A site built mostly from beta strands poses an awkward chemical problem. Backbone groups that need hydrogen-bond partners lie among greasy and charged side chains, and a binder has to suit them all at once. Here a nanobody faces such a site on a DUF971 domain-containing protein from Planctomycetota. Every structure and verdict below comes from prediction, with nothing measured.

Target sequence: MTPSRLVGTADGLTLEWPDGQRGTVTWKTLRDRCPCAVCRVARAETTPLPDLPVLSLAEARPLRATAMNPVGNYAYQVDFNDGHRSGIFPFDLLRQLSVPSVG

Starting nanobody: QVQLQESGGGLVQAGGSLRLSCAASGTDIPLYNMGWYRQAPGKEREFVATIYVHGFELYADSVKGRFTISRDNAKNTVYLQMNSLKPEDTAVYYCAVWEGRRREPDYWGQGTQVTVSS

Co-folded model of the target and the binder:
Amino acid sequence: MTPSRLVGTADGLTLEWPDGQRGTVTWKTLRDRCPCAVCRVARAETTPLPDLPVLSLAEARPLRATAMNPVGNYAYQVDFNDGHRSGIFPFDLLRQLSVPSVG
Amino acid sequence: QVQLQESGGGLVQAGGSLRLSCAASGTDIPLYNMGWYRQAPGKEREFVATIYVHGFELYADSVKGRFTISRDNAKNTVYLQMNSLKPEDTAVYYCAVWEGRRREPDYWGQGTQVTVSS
Repeated sequence: MTPSRLVGTADGLTLEWPDGQRGTVTWKTLRDRCPCAVCRVARAETTPLPDLPVLSLAEARPLRATAMNPVGNYAYQVDFNDGHRSGIFPFDLLRQLSVPSVG
Repeated sequence: QVQLQESGGGLVQAGGSLRLSCAASGTDIPLYNMGWYRQAPGKEREFVATIYVHGFELYADSVKGRFTISRDNAKNTVYLQMNSLKPEDTAVYYCAVWEGRRREPDYWGQGTQVTVSS
């Protein structure tokens, strides 16, 4: 099922579907669930997350997409503002990761 | 050989609205991903909004909820509806287009001035 509308903002990606469903997924969730080989290997390791470095307040920016391009008739490639550009998200994955809009 | 023709700029009071348009024309040109950028005096050109051929819309944080981008593929035209305008939106607005998976615009418009008075 192909999305009928996609809208990206600072809050994340909003998807509308031909069956009338709407859902939203944050850019962080997409980044954390990126299906590329490197990210899949990192998730398959059961290593606890280390303490994260403290972000500079002056340069701290929420994670967001900088580009989103179709791949065939089945997916979108998403470029993130952290430089990650290898994530190809099938439409089914996007729907699975999105949270239905509440009311 | 593509030509970009921008229109809709002008002077408006804070809280007002403007609608920019940009038509791409030429012989045997493709459908483009299309976007708007702006440059205020003494500042670098910044991204405002993009609409892809397949309908994905992307907005800068500073315009979220106030600006809406749209396109008319039959006219190869992009629009920017600007609502709730603020003085900080004052800038020259540039239409930009690119083909496919490029990460920077191939062609730029001449720019149209938007001035928002307090």

Numbering runs sequentially along each chain, without an antibody scheme, and all mutations are in the nanobody.

## Step 1: Leu58

Tyrosine in place of Leu58, in CDR2, comes out far ahead in the prediction and becomes the running best. The starting design has no reliable placement on the target. Now Tyr58 rests against the target's Gly8, Thr9, Trp27 and Arg64 and hydrogen-bonds to the backbone of Ala10. A flat ring with a polar tip plausibly suits the open space over a glycine.

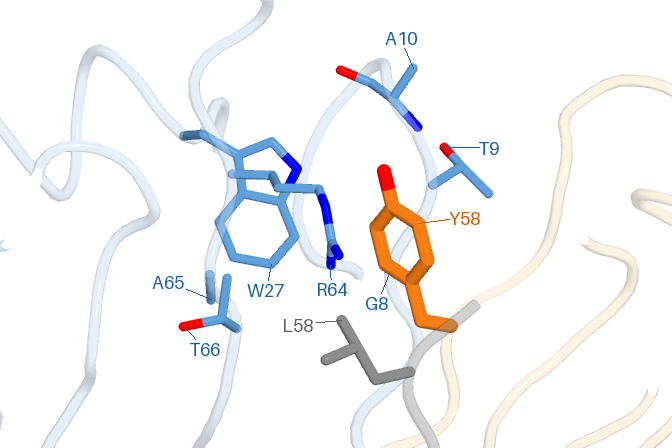
Tyrosine (orange, new) in place of Leu58 (gray, old), with target residues including Gly8, Trp27 and Arg64 in blue. The close-ups each come from a single predicted structure, whose polar contacts are dashed; a bond that most other predictions lack is treated as absent in the text.

## Step 2: Phe56, Tyr58 and Arg101

Tyrosine in place of Phe56, glutamate in place of Tyr58 and serine in place of Arg101 are together computed to be strongly unfavorable. The nanobody no longer docks convincingly. Before, CDR2's Phe56 sat in a largely nonpolar target patch including Leu6, Leu13, Trp27 and Met68, while CDR3's Arg101 formed a salt bridge with the target's Asp79. Any of the mutations could be responsible.

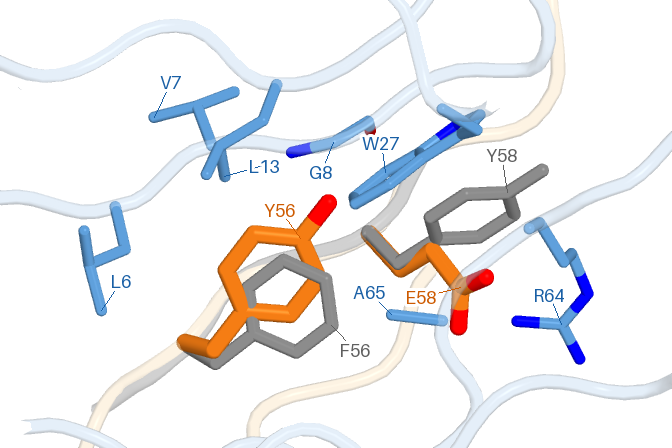
Tyrosine at 56 and glutamate at 58, laid onto the earlier pose near target Leu6, Gly8 and Trp27.

## Step 3: Asn33 and Arg101

With arginine in place of Asn33, in CDR1, and lysine in place of Arg101, the design comes out ahead in the prediction, and both are kept. Lys101 retains the salt bridge to the target's Asp79 but drops a hydrogen bond to its Gln77. Asn33 had no lasting contact, and Arg33 merely approaches the like-charged target Arg64. These contacts don't explain the gain.

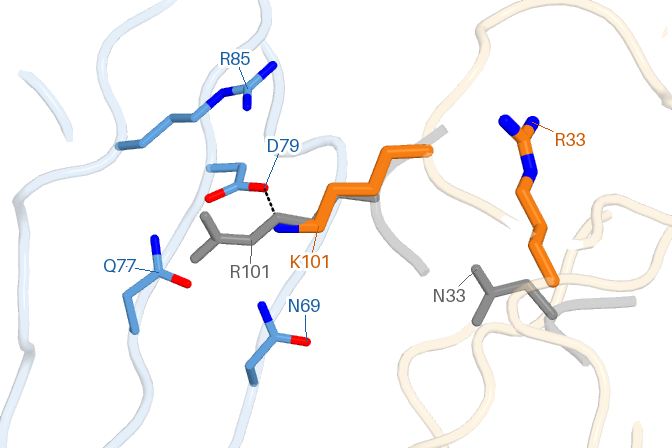
Lysine at 101 and arginine at 33, with target Gln77, Asp79 and Arg85.

## Step 4: Tyr58, Glu99 and Lys101

Leucine in place of Tyr58, lysine in place of Glu99 and tyrosine in place of Lys101 put the design far behind in the prediction. No dependable pose remains. Glu99 had no steady partner, so losing the ring at 58 or the salt bridge at 101 seems a likelier cause.

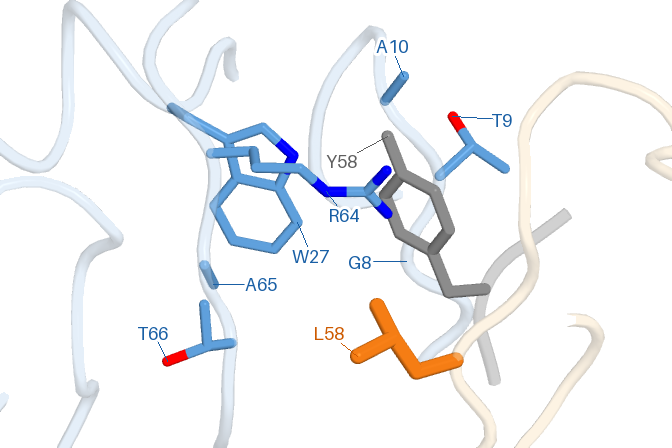
Leucine in place of Tyr58, beside target Gly8, Trp27 and Arg64.

## Step 5: Ile29 and Tyr58

Glutamate in place of Ile29, with leucine in place of Tyr58, is computed to be very unfavorable. Position 29, in CDR1, makes no steady contact either way. Leu58 touches the target's Gly8 and Thr66 but misses Trp27 and has no hydroxyl for Ala10. The nanobody's Phe56 also loses Trp27.

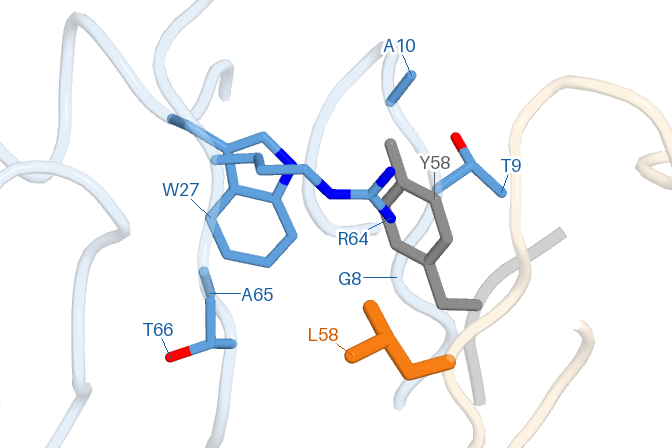
Leucine at 58, with target Gly8, Ala10 and Thr66.

## Step 6: Tyr52 and Tyr58

Phenylalanine in place of Tyr52 plus leucine in place of Tyr58 comes out about level, and the running best stands. CDR2's Tyr52 hydrogen-bonded to the target's Arg64 and Thr66 backbone. Phe52 instead leans on target Ala67, as does Phe56, while Leu58 reaches only Gly8. The new nonpolar packing may offset the loss at 58.

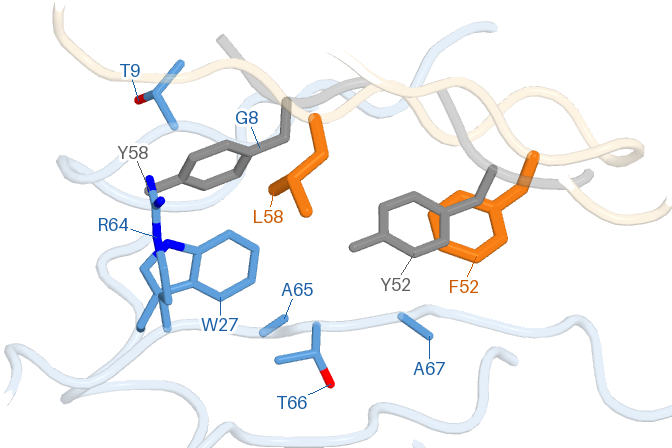
Leucine at 58 and phenylalanine at 52, near target Gly8, Arg64 and Ala67.

## Step 7: Trp98

Tyrosine in place of Trp98, in CDR3, falls far behind in the prediction. Neither residue steadily touches the target, yet Phe56 loses target Trp27 and Glu57 loses target Val7. The larger ring may support the binding loops from within.

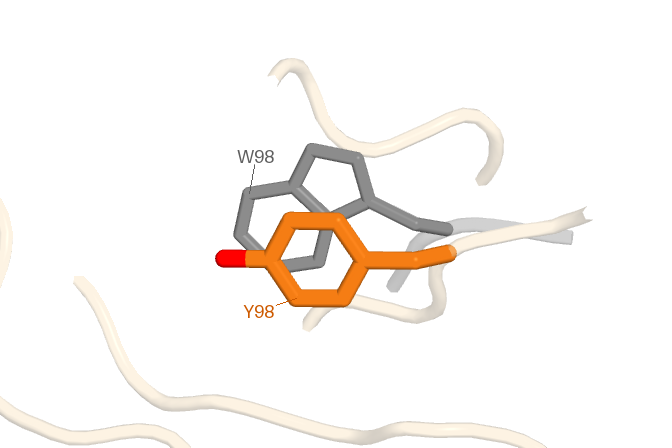
Tyrosine in place of Trp98, with no target residue near enough to draw.

## Step 8: Tyr52, Tyr58 and Tyr59

Phenylalanine in place of both Tyr52 and Tyr59, with leucine in place of Tyr58, is computed to be unfavorable. Only CDR2's Phe59 distinguishes this from step 6, and it preserves the packing on target Val7 and the backbone hydrogen bond to Gly8. The contacts leave the drop unexplained.

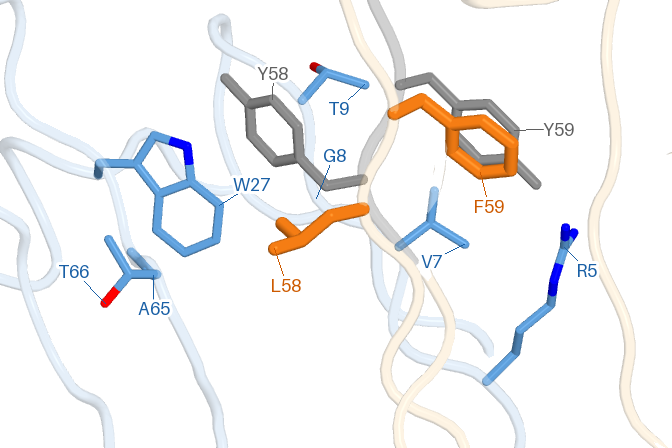
Leucine at 58 and phenylalanine at 59, beside target Val7, Gly8 and Trp27.

## Step 9: Asp28

Serine in place of Asp28 leaves the prediction essentially unchanged and is not kept. Neither side chain at this CDR1 position has a steady target partner.

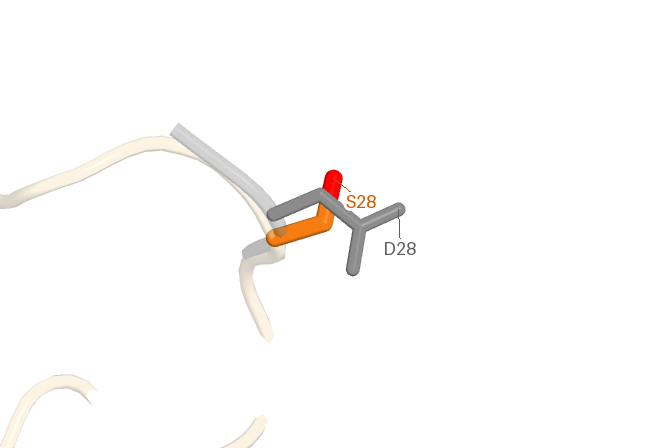
Serine in place of Asp28, with no target residue in drawing range.

## Step 10: Tyr58

On its own, leucine in place of Tyr58 comes out far behind in the prediction. It keeps the target's Gly8 but gives up Thr9, Trp27, Arg64 and the Ala10 hydrogen bond. Phe56 again parts from target Trp27, suggesting that Tyr58 also helps seat its neighbor.

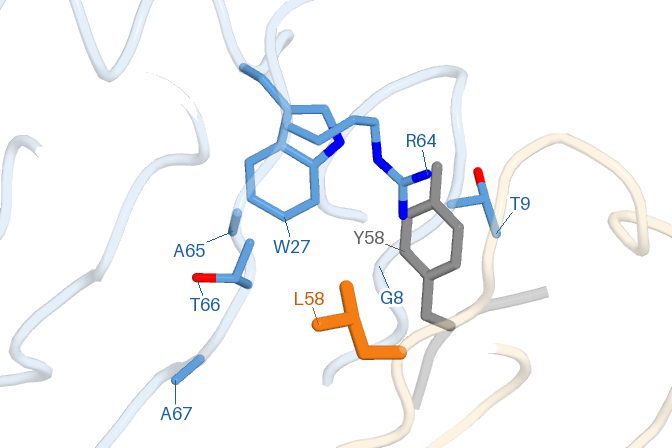
Leucine at 58 among target Gly8, Thr9, Trp27 and Arg64.

## Step 11: Tyr58 and Tyr59

Histidine in place of Tyr58 and leucine in place of Tyr59 are computed to be highly unfavorable. The complex has no trustworthy arrangement. Histidine may be too short to reach the target's Ala10 backbone, though removing the ring over its Val7 could also matter.

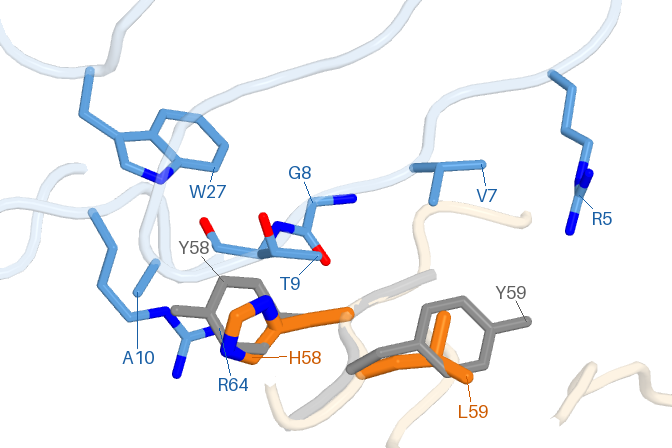
Histidine at 58 and leucine at 59, laid onto the earlier pose by target Val7, Gly8 and Ala10.

## Step 12: Tyr58

Isoleucine in place of Tyr58 lands far behind in the prediction. Docking becomes uncertain, presumably because a branched aliphatic chain offers neither a flat face for the target's Gly8 nor a hydroxyl for its backbone.

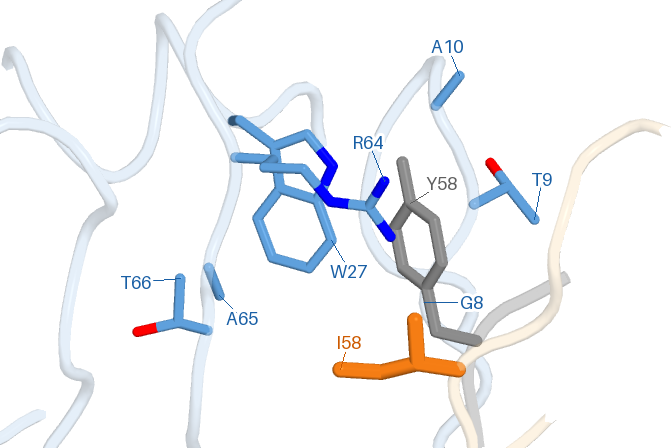
Isoleucine at 58, with target Gly8, Ala10 and Trp27.

## Step 13: Asp28, Ile29 and Tyr52

Serine in place of both Asp28 and Ile29, with methionine in place of Tyr52, is computed to be favorable, and all three join the running best. Positions 28 and 29 still lack steady contacts. Met52 trades tyrosine's hydrogen bonds for packing on the target's Ala67, and Arg33 takes over bonding to the target's Thr66 backbone. Phe56 also gains Ala67, and Tyr58 adds a hydrogen bond to the target's Thr9 backbone. Flexible methionine may let CDR2 settle, but its share cannot be separated from that of the serines.

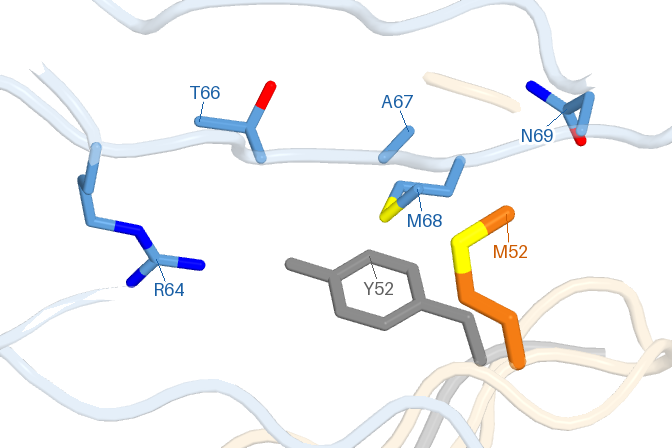
Methionine in place of Tyr52, near target Arg64, Thr66 and Ala67.

## Step 14: Tyr58

With lysine in place of Tyr58, the design comes out far behind in the prediction. It finds no convincing pose. The ring's packing is gone, and a positive charge would probably sit poorly beside the target's Arg64.

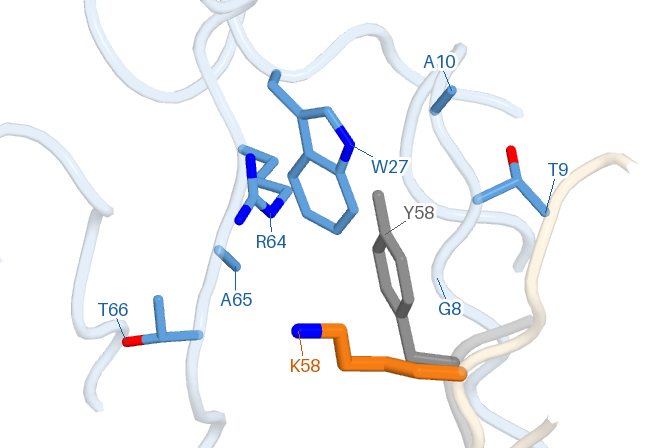
Lysine at 58, with target Gly8, Trp27 and Arg64.

## Step 15: Tyr58

Glutamine in place of Tyr58 is computed to be unfavorable. Its amide hydrogen-bonds to the target's Arg64, apparently too little to repay the lost ring packing and bonds to the Thr9 and Ala10 backbone.

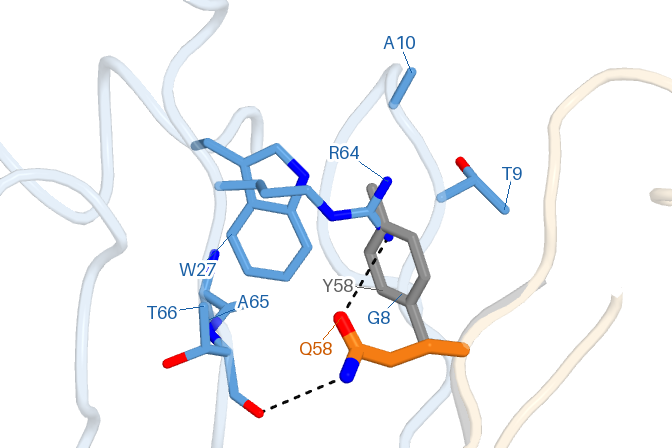
Glutamine at 58, beside target Thr9, Ala10 and Arg64.

## Step 16: Tyr59

Phenylalanine in place of Tyr59 is computed to be roughly neutral, so tyrosine stays. Packing on target Val7 and the backbone bond to Gly8 both persist, and neither needs the hydroxyl.

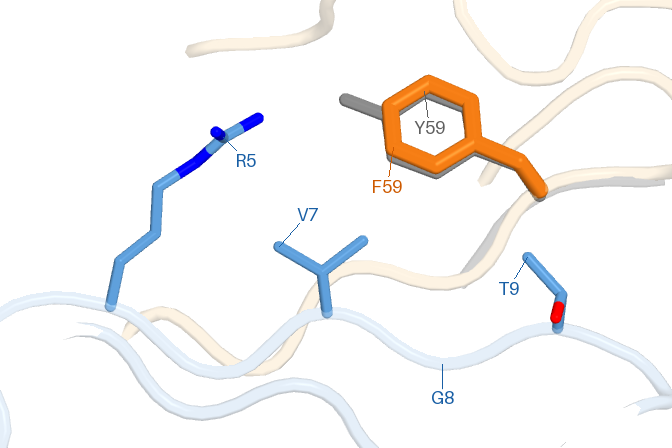
Phenylalanine at 59, next to target Val7 and Gly8.

## What the target wants

The best design overall comes from step 13 and is far ahead of the start in the prediction. It carries Ser28, Ser29, Arg33, Met52, Tyr58 and Lys101.

Its sequence: QVQLQESGGGLVQAGGSLRLSCAASGTSSPLYRMGWYRQAPGKEREFVATIMVHGFEYYADSVKGRFTISRDNAKNTVYLQMNSLKPEDTAVYYCAVWEGKRREPDYWGQGTQVTVSS

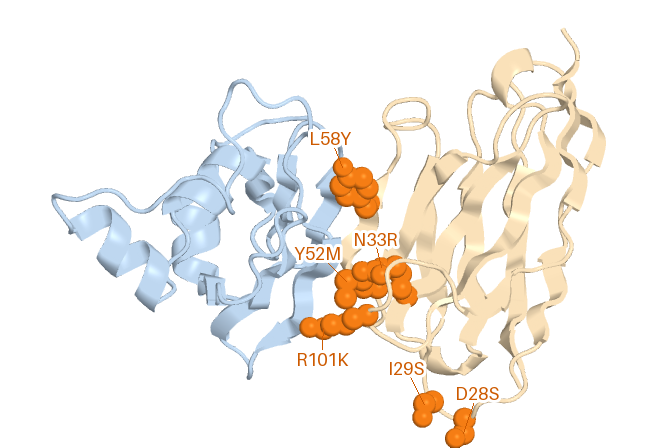
The whole complex, with the target pale blue, the nanobody pale orange and side chains changed from the start as orange spheres.

The predictions favor an interface carried by CDR2. The backbones of Glu57 and Tyr59 pair with the target strand at Leu6 and Gly8, while Phe56 fills the nonpolar patch. The clearest preference is for tyrosine at 58, combining a broad ring with hydrogen bonding to the target backbone. An aromatic ring serves at 59, and a nonpolar residue at 52 appears to suit target Ala67, though it is never tested alone. Around this core, modelled salt bridges join the nanobody's Glu57, Lys64 and Lys101 to the target's Arg5, Asp11 and Asp79, respectively.

The predictions discourage aliphatic, charged or amide side chains at 58, where leucine breaks even only alongside Phe52. They also favor leaving Trp98 intact, even though it makes no steady contact with the target.